Substitutions in a minibinder against a retrotransposon gag domain-containing protein

The starting design is a 93-residue helical minibinder that rests its second and fourth helices against a retrotransposon gag domain-containing protein, or possibly one domain of it. Both the complexes and the binding outcomes described here are computed, not measured.

Target sequence: MSELQSMVIKDKVNWKVISWNQELSEDFIREFQDKVNWECISEEQKLSEDFIREFQDKVNWRNISEYQKLSKDFIREFKDKVGWEWISRRQKLSEYFIREFQDQVDWKWISINQELSEDFIREFQDKVNWHNITEYQKLSEDFREEFKDKVDWE

Starting design: MSEILKKVLGNLKEIAAQFSALSPEEKRENMALYAGLGLEQVDLMAENGSSVSEYQVVLDFLEEQRALDPEPEAYEVIIKYARRMKERAEDEQ

Predicted structure:
Amino acid sequence: MSELQSMVIKDKVNWKVISWNQELSEDFIREFQDKVNWECISEEQKLSEDFIREFQDKVNWRNISEYQKLSKDFIREFKDKVGWEWISRRQKLSEYFIREFQDQVDWKWISINQELSEDFIREFQDKVNWHNITEYQKLSEDFREEFKDKVDWE
Amino acid sequence: MSEILKKVLGNLKEIAAQFSALSPEEKRENMALYAGLGLEQVDLMAENGSSVSEYQVVLDFLEEQRALDPEPEAYEVIIKYARRMKERAEDEQ
């Protein structure tokens, strides 16, 4: 009895460690969906898009956005659930996708982490973060001269 | 040293002392329990907004304990978690 009582008392702690540290199959997670730590699952387990869709009301969308590799179609389907700061920061986005979601993306992180052409930057010159553009993007000398008045020389 | 850091280190030292007294078999059987106790201490740091340097103090302690213990898996779990929380604190700077 005391061994069982000890296991019951500590069950929550064990499930967090299991969720954080062990590689779990989707079938296992499904079977124990009411025991696993969904914040840890969303961060540490490699999850298929079908699985995330099945458990869309249990997953942690901030962690899904930051740590899972998501296709553009999946992000589009869940545009109202994803964390756009983390999508912008962590997911590889095309210029076409960024243009489609120009009002949702985080332009600070787009300017830092996404590879942008000079034509794209010119198109979105009023949205990009110019400090980050000059620091993180590969720019020709001619482009830098063209936009010298936009650059914060701090 | 902050009050939260002092509390966390004191608790981790007690956890480490209890763990070190276990046989190798007991350590393996109780790895998840002791890792979980450690994770709770790291969570306490996160909940109280601990600094990057405070996480490093805890990491240094944990790395020392891992190096000394022949069954280091519980420490490796806690270290992985603390590094992630330190990374989050760095991102907030």

On binder helix 2, L33 lies against target K10, A35 against target V17, and D43 forms a salt bridge with target K16. On helix 4, V77 meets target N21, while K80, Y81 and R84 gather around target W20. Y81 also contacts and hydrogen bonds to target K16. Salt bridges join binder K80 to target E44, R84 to target E43 and E44, R88 to target E43, and D91 to target R89 and R90. Each trial alters the binder and is compared with the incumbent, the best design so far.

Trial 1, E40D+D91M, is predicted to weaken binding, and the starting design stays. Binder E40 on helix 2 only grazes target V13, whereas D91 pairs with target R89 and R90, though it also sits near the like-charged target E66. Methionine cannot form those salt bridges. However, the variant has no reliable modeled placement, and the loss cannot be assigned to either substitution.

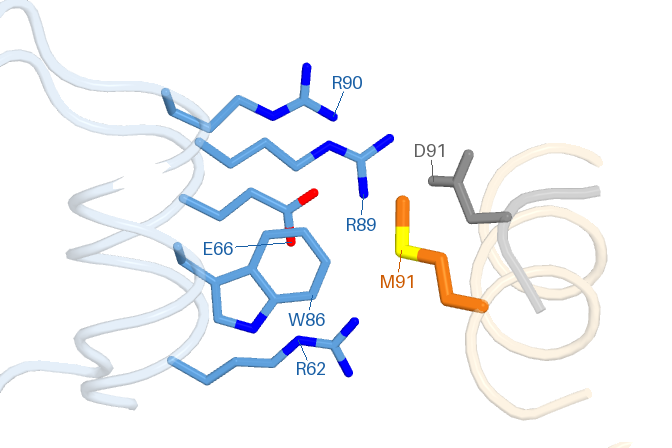
D91M near target R62, E66, W86, R89 and R90, with the old side chain gray, the new one orange and the target's residues blue. Here and below, any dashes link polar atoms that lie close in one sampled model; only those that persist from model to model count as bonds in the text.

In trial 2, A32Q is computed to be favorable and joins the incumbent. The alanine on helix 2 only brushes target V13, N14 and V17. Glutamine reaches farther, hydrogen bonding to the backbone of target N14 and lying against V17 and I18. Binder E29 also gains a salt bridge with target K12. Glutamine probably suits this junction of loop and helix because its amide finds a backbone partner while its methylenes cover nonpolar surface.

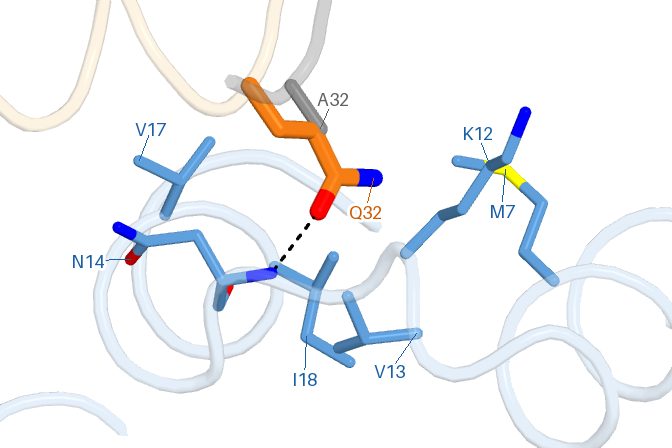
A32Q with target M7, K12, V13, N14, V17 and I18.

Trial 3, E3A+E92D, is predicted to be neutral and is not kept. Neither position, on helix 1 and helix 4 respectively, holds a lasting contact with the target before or after. The bridge from binder E29 to target K12 disappears, which suggests that it contributes little.

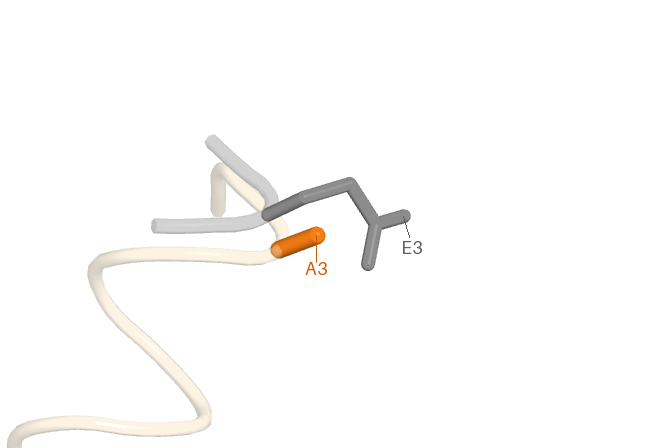
E3A, with no target residue near enough to draw.

Trial 4 makes Y81E, which is predicted to weaken binding greatly and is dropped. The tyrosine lays its ring against target K16 and W20 and hydrogen bonds to K16. Glutamate could in principle pair with the lysine, yet the model no longer settles on a bound arrangement. The likely lesson is that a complementary charge cannot replace the broad surface of the ring.

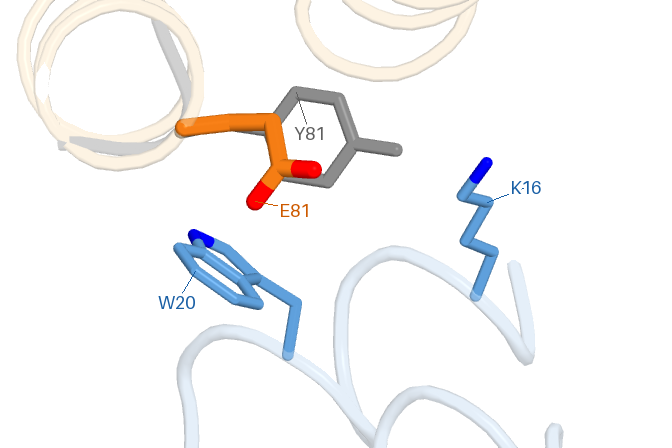
Y81E beside target K16 and W20, overlaid on the earlier design's pose.

With V77G+Y81H, trial 5 is far inferior by the score and is discarded. Glycine removes the side chain that meets target N21 and tends to destabilize a helix. Histidine offers target K16 and W20 a smaller, more polar ring than tyrosine. Either could explain why the complex becomes uncertain.

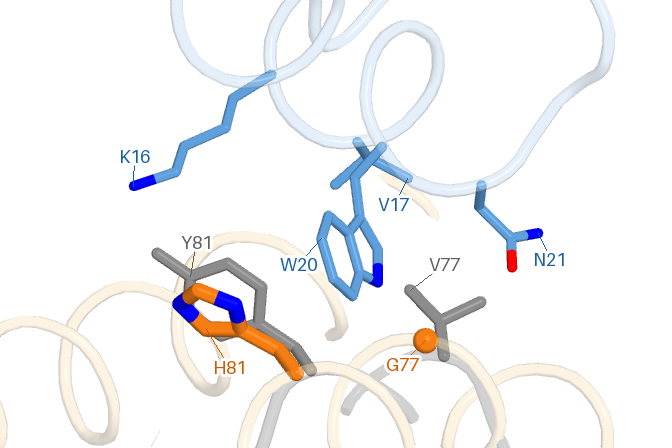
V77G+Y81H near target K16, V17, W20 and N21, overlaid on the earlier design's pose.

G36Q, in trial 6, is computed to be strongly unfavorable, so glycine stays. This helix 2 glycine makes only glancing contact with target N14 and V17. Glutamine rests against N14, and the bridge from binder E29 to target K12 is lost, although trial 3 lost it without penalty. The contacts do not explain so large an effect, but the helix may approach too closely here to leave room for a long side chain.

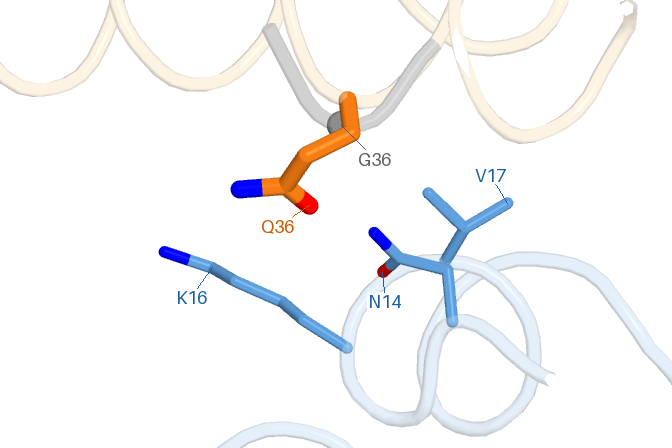
G36Q with target N14, K16 and V17.

Trial 7, K13R+M85R, is predicted to strengthen binding, and both substitutions are carried forward. Binder position 13 on helix 1 stays clear of the target with either residue. On helix 4, M85 has no persistent partner, but R85 forms a salt bridge with target E43, joining binder R84 and R88 around that carboxylate. This bridge is the plausible source of the gain, although M85R is not tested alone.

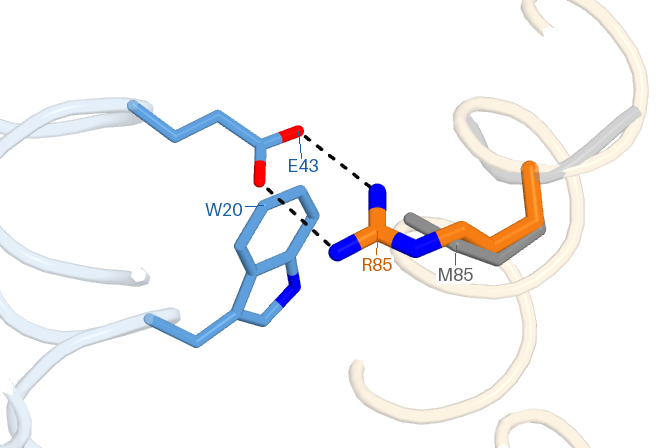
M85R with target W20 and E43.

In trial 8, D43S+Y81R+R84Q is predicted to be highly deleterious and is set aside. Serine lacks the charge that pairs binder D43 with target K16, and arginine at 81 would bring a positive charge toward that same lysine. Binder R84, which now touches target Y67 as well as W20, gives way to a glutamine unable to form salt bridges with target E43 and E44. No dependable complex emerges, and the three effects cannot be separated.

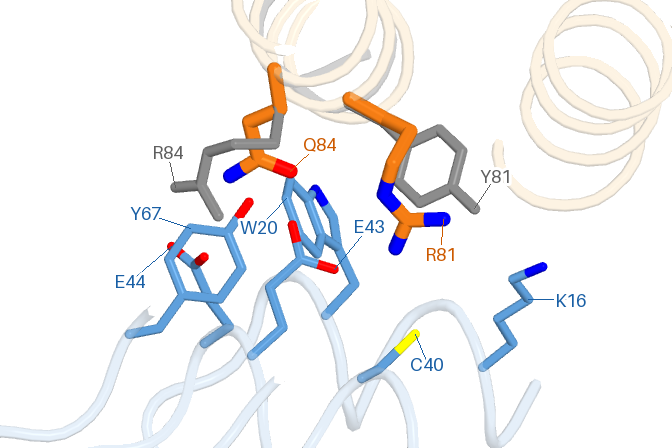
R84Q and Y81R near target K16, W20, C40, E43, E44 and Y67, overlaid on the earlier design's pose.

Trial 9, N30D+K80H+D91A, is superior by the score and becomes the incumbent. Binder position 30 has no regular partner either way. Histidine at 80 gives up the salt bridge to target E44 but stays against W20 and adds a hydrogen bond to it. Alanine at 91 trades the bridges to target R89 and R90 for a backbone hydrogen bond to R89, and removes a negative charge near target E66. Binder E92 also picks up a salt bridge with target R62. No single substitution can be credited, but the surrendered bridges appear dispensable in this setting.

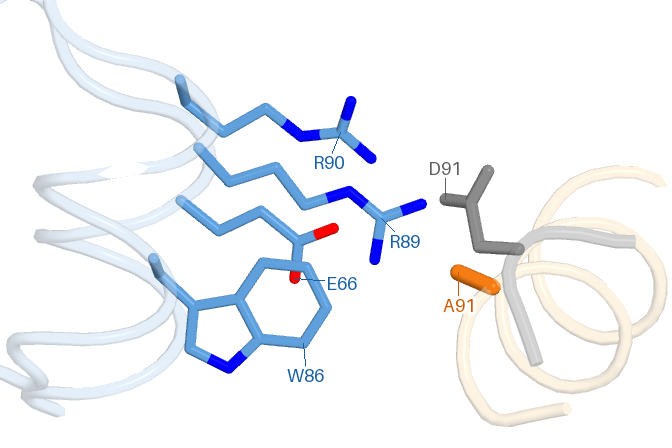
D91A with target E66, W86, R89 and R90.

Trial 10 combines G36L+R84Y+R88V, which is computed to be very unfavorable and is not retained. Leucine adds bulk where binder G36 approaches target N14 and V17. Tyrosine and valine remove two charges facing the target's acidic patch at E43 and E44. Valine also cannot supply the hydrogen bonds that binder R88 now makes to target N63 and Y67. Any of these may account for the model's failure to place the binder convincingly.

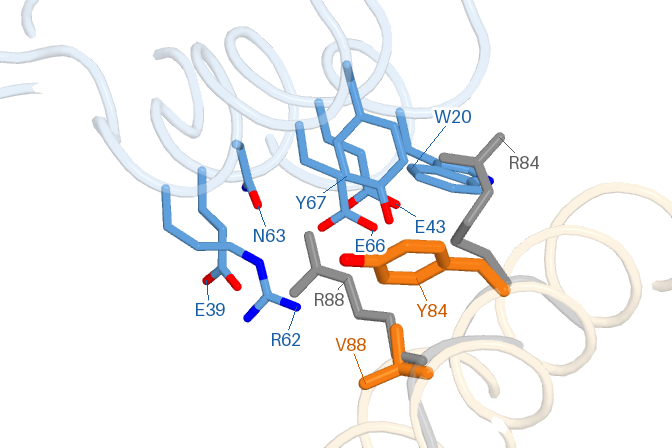
R84Y and R88V near target W20, E39, E43, R62, N63, E66 and Y67, overlaid on the earlier design's pose.

For R84T+A91R in trial 11, the prediction is much weaker binding, and the incumbent stands. Threonine at 84 still touches target W20 but loses Y67 and the bridges to E43 and E44. Arginine at 91 gains a salt bridge with target E66 and a hydrogen bond to Y67, yet sits among the positive charges of target R62, R89 and R90. The bridge from binder E92 to target R62 also goes. Lost attraction and added repulsion may both outweigh the new contacts.

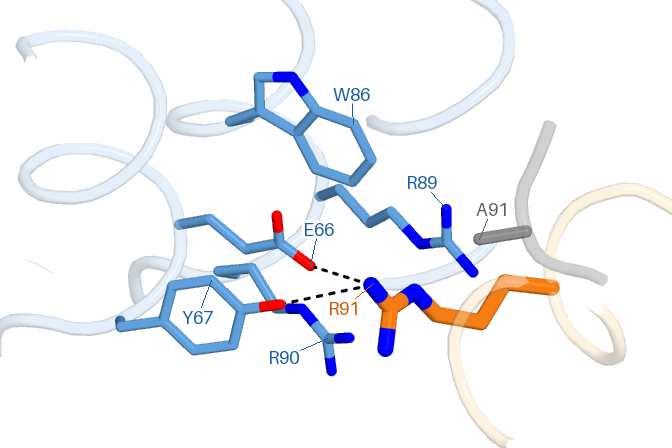
A91R with target E66, Y67, W86, R89 and R90.

Trial 12, R84E, is predicted to be severely deleterious and is rejected. Arginine lies along target W20 and Y67 while pairing with E43 and E44. The variant cannot be positioned with confidence, probably because glutamate turns that attraction into repulsion and covers less aromatic surface. This lone substitution shows that the position matters in its own right.

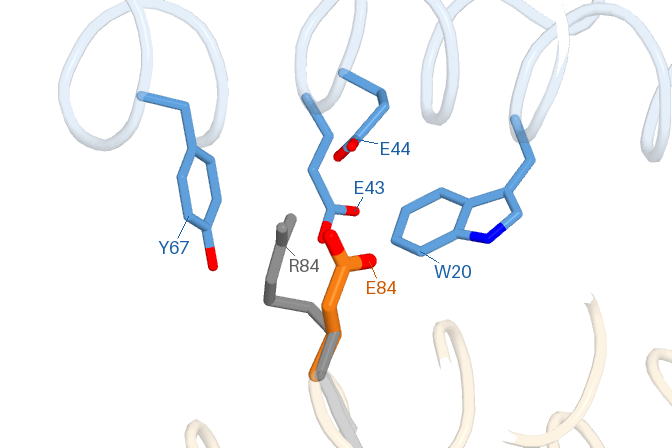
R84E near target W20, E43, E44 and Y67, overlaid on the earlier design's pose.

In trial 13, G36M is inferior by the score, and glycine again remains. Methionine contacts target N14, K16 and V17, but binder L39 loses its own contact with V17. As with glutamine, an added side chain seems to disturb the close fit of helix 2, even while making contacts itself.

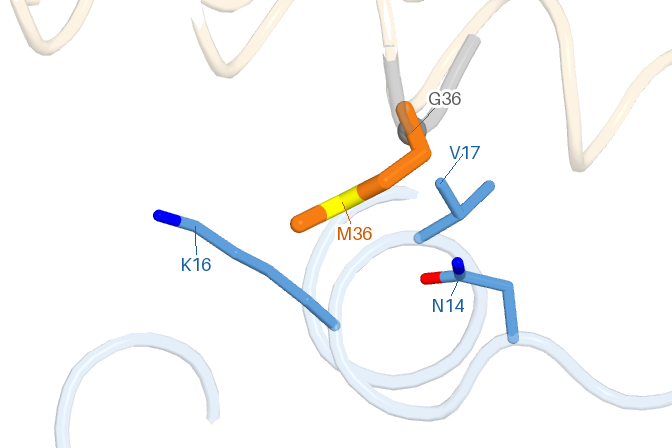
G36M with target N14, K16 and V17.

Trial 14, D30Y+E73L+R88L, is predicted to weaken binding sharply and is left behind. Binder D30 has no stable partner, and E73 on helix 4 only skims target N21. Leucine at 88 would relieve the repulsion from target R62 but cannot bridge to E43 or hydrogen bond to N63 and Y67. That makes R88L the likeliest cause, though it is not isolated and the modeled complex is unreliable.

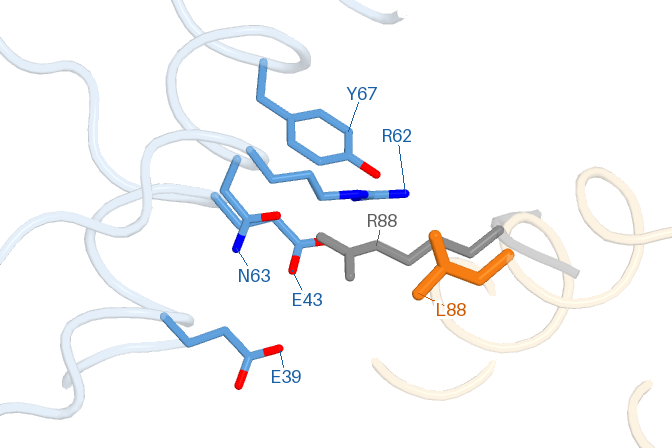
R88L with target E39, E43, R62, N63 and Y67.

In trial 15, G36A+V77Q+Y81F is computed to be markedly unfavorable, leaving the incumbent unchanged. Alanine adds a methyl group near target N14 and V17, and glutamine replaces the compact valine against target N21. Phenylalanine keeps the ring at 81 but lacks the hydroxyl for hydrogen bonding to target K16. The binder finds no clear placement, and which change matters most is unresolved.

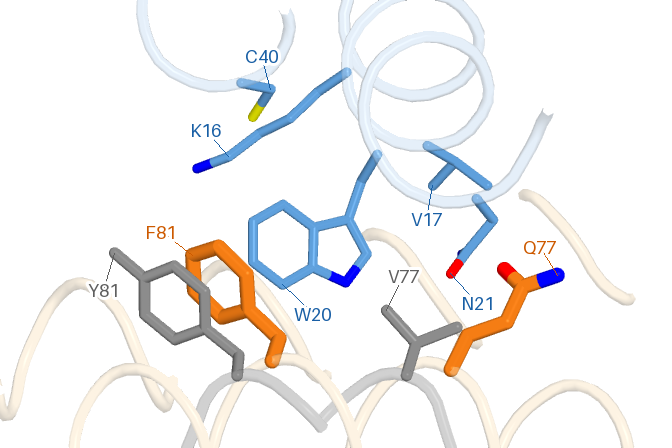
Y81F and V77Q with target K16, V17, W20, N21 and C40.

Trial 16, D43N+R84M, is far inferior by the score and is not adopted. Both substitutions roughly preserve shape while removing charge, at binder 43 facing target K16 and at binder 84 facing target E43 and E44. The bound arrangement is again uncertain, suggesting that shape is insufficient at one or both sites.

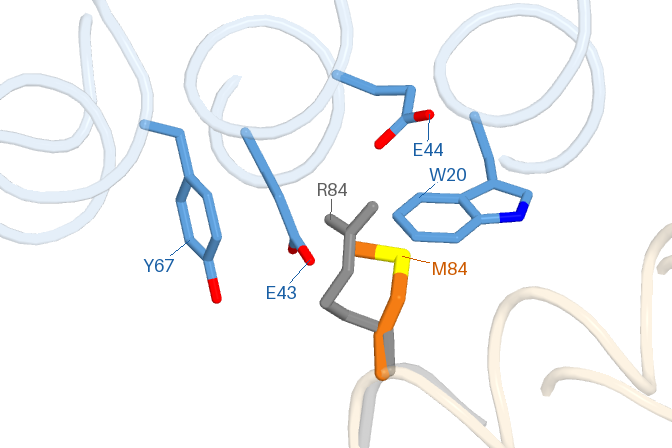
R84M near target W20, E43, E44 and Y67, overlaid on the earlier design's pose.

The best design overall comes from trial 9 and carries K13R+N30D+A32Q+K80H+M85R+D91A. It is far superior to the start by the score, and its interface is modeled with confidence.

Final design: MSEILKKVLGNLREIAAQFSALSPEEKREDMQLYAGLGLEQVDLMAENGSSVSEYQVVLDFLEEQRALDPEPEAYEVIIHYARRRKERAEAEQ

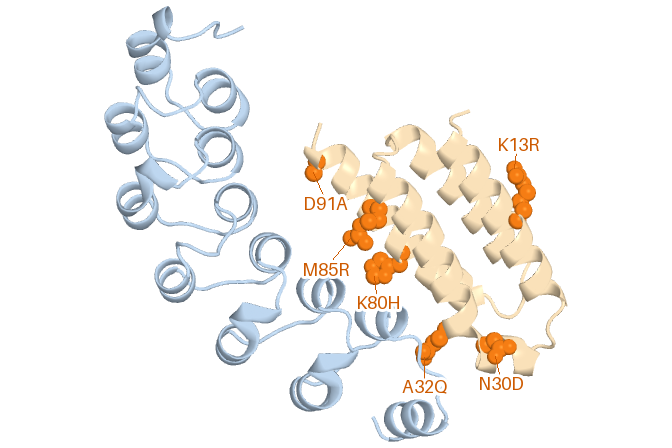
The whole final complex, with the target pale blue, the binder pale orange and side chains that differ from the start as orange spheres.

The predictions favor a binder whose helix 4 presents tyrosine at 81 to target K16 and W20, and arginine at 84 between the target's aromatic W20 and Y67 and acidic E43 and E44. Arginines at 85 and 88 complete the positive cluster around target E43. Valine at 77, histidine at 80, alanine at 91 and glutamate at 92 also belong to the favored interface, though none is tested alone.

On helix 2, the predictions favor glutamine at 32 to reach the backbone of target N14, and glycine at 36. Nonpolar A35 and L39 cover target V17, and acidic D43 answers target K16, although their separate contributions are unknown. They disfavor long side chains at 36 and acidic replacements at 81 or 84. On the weaker evidence of combined substitutions, they also disfavor removing the charge at 43, 84 or 88, or placing arginine at 91 among the target's own arginines.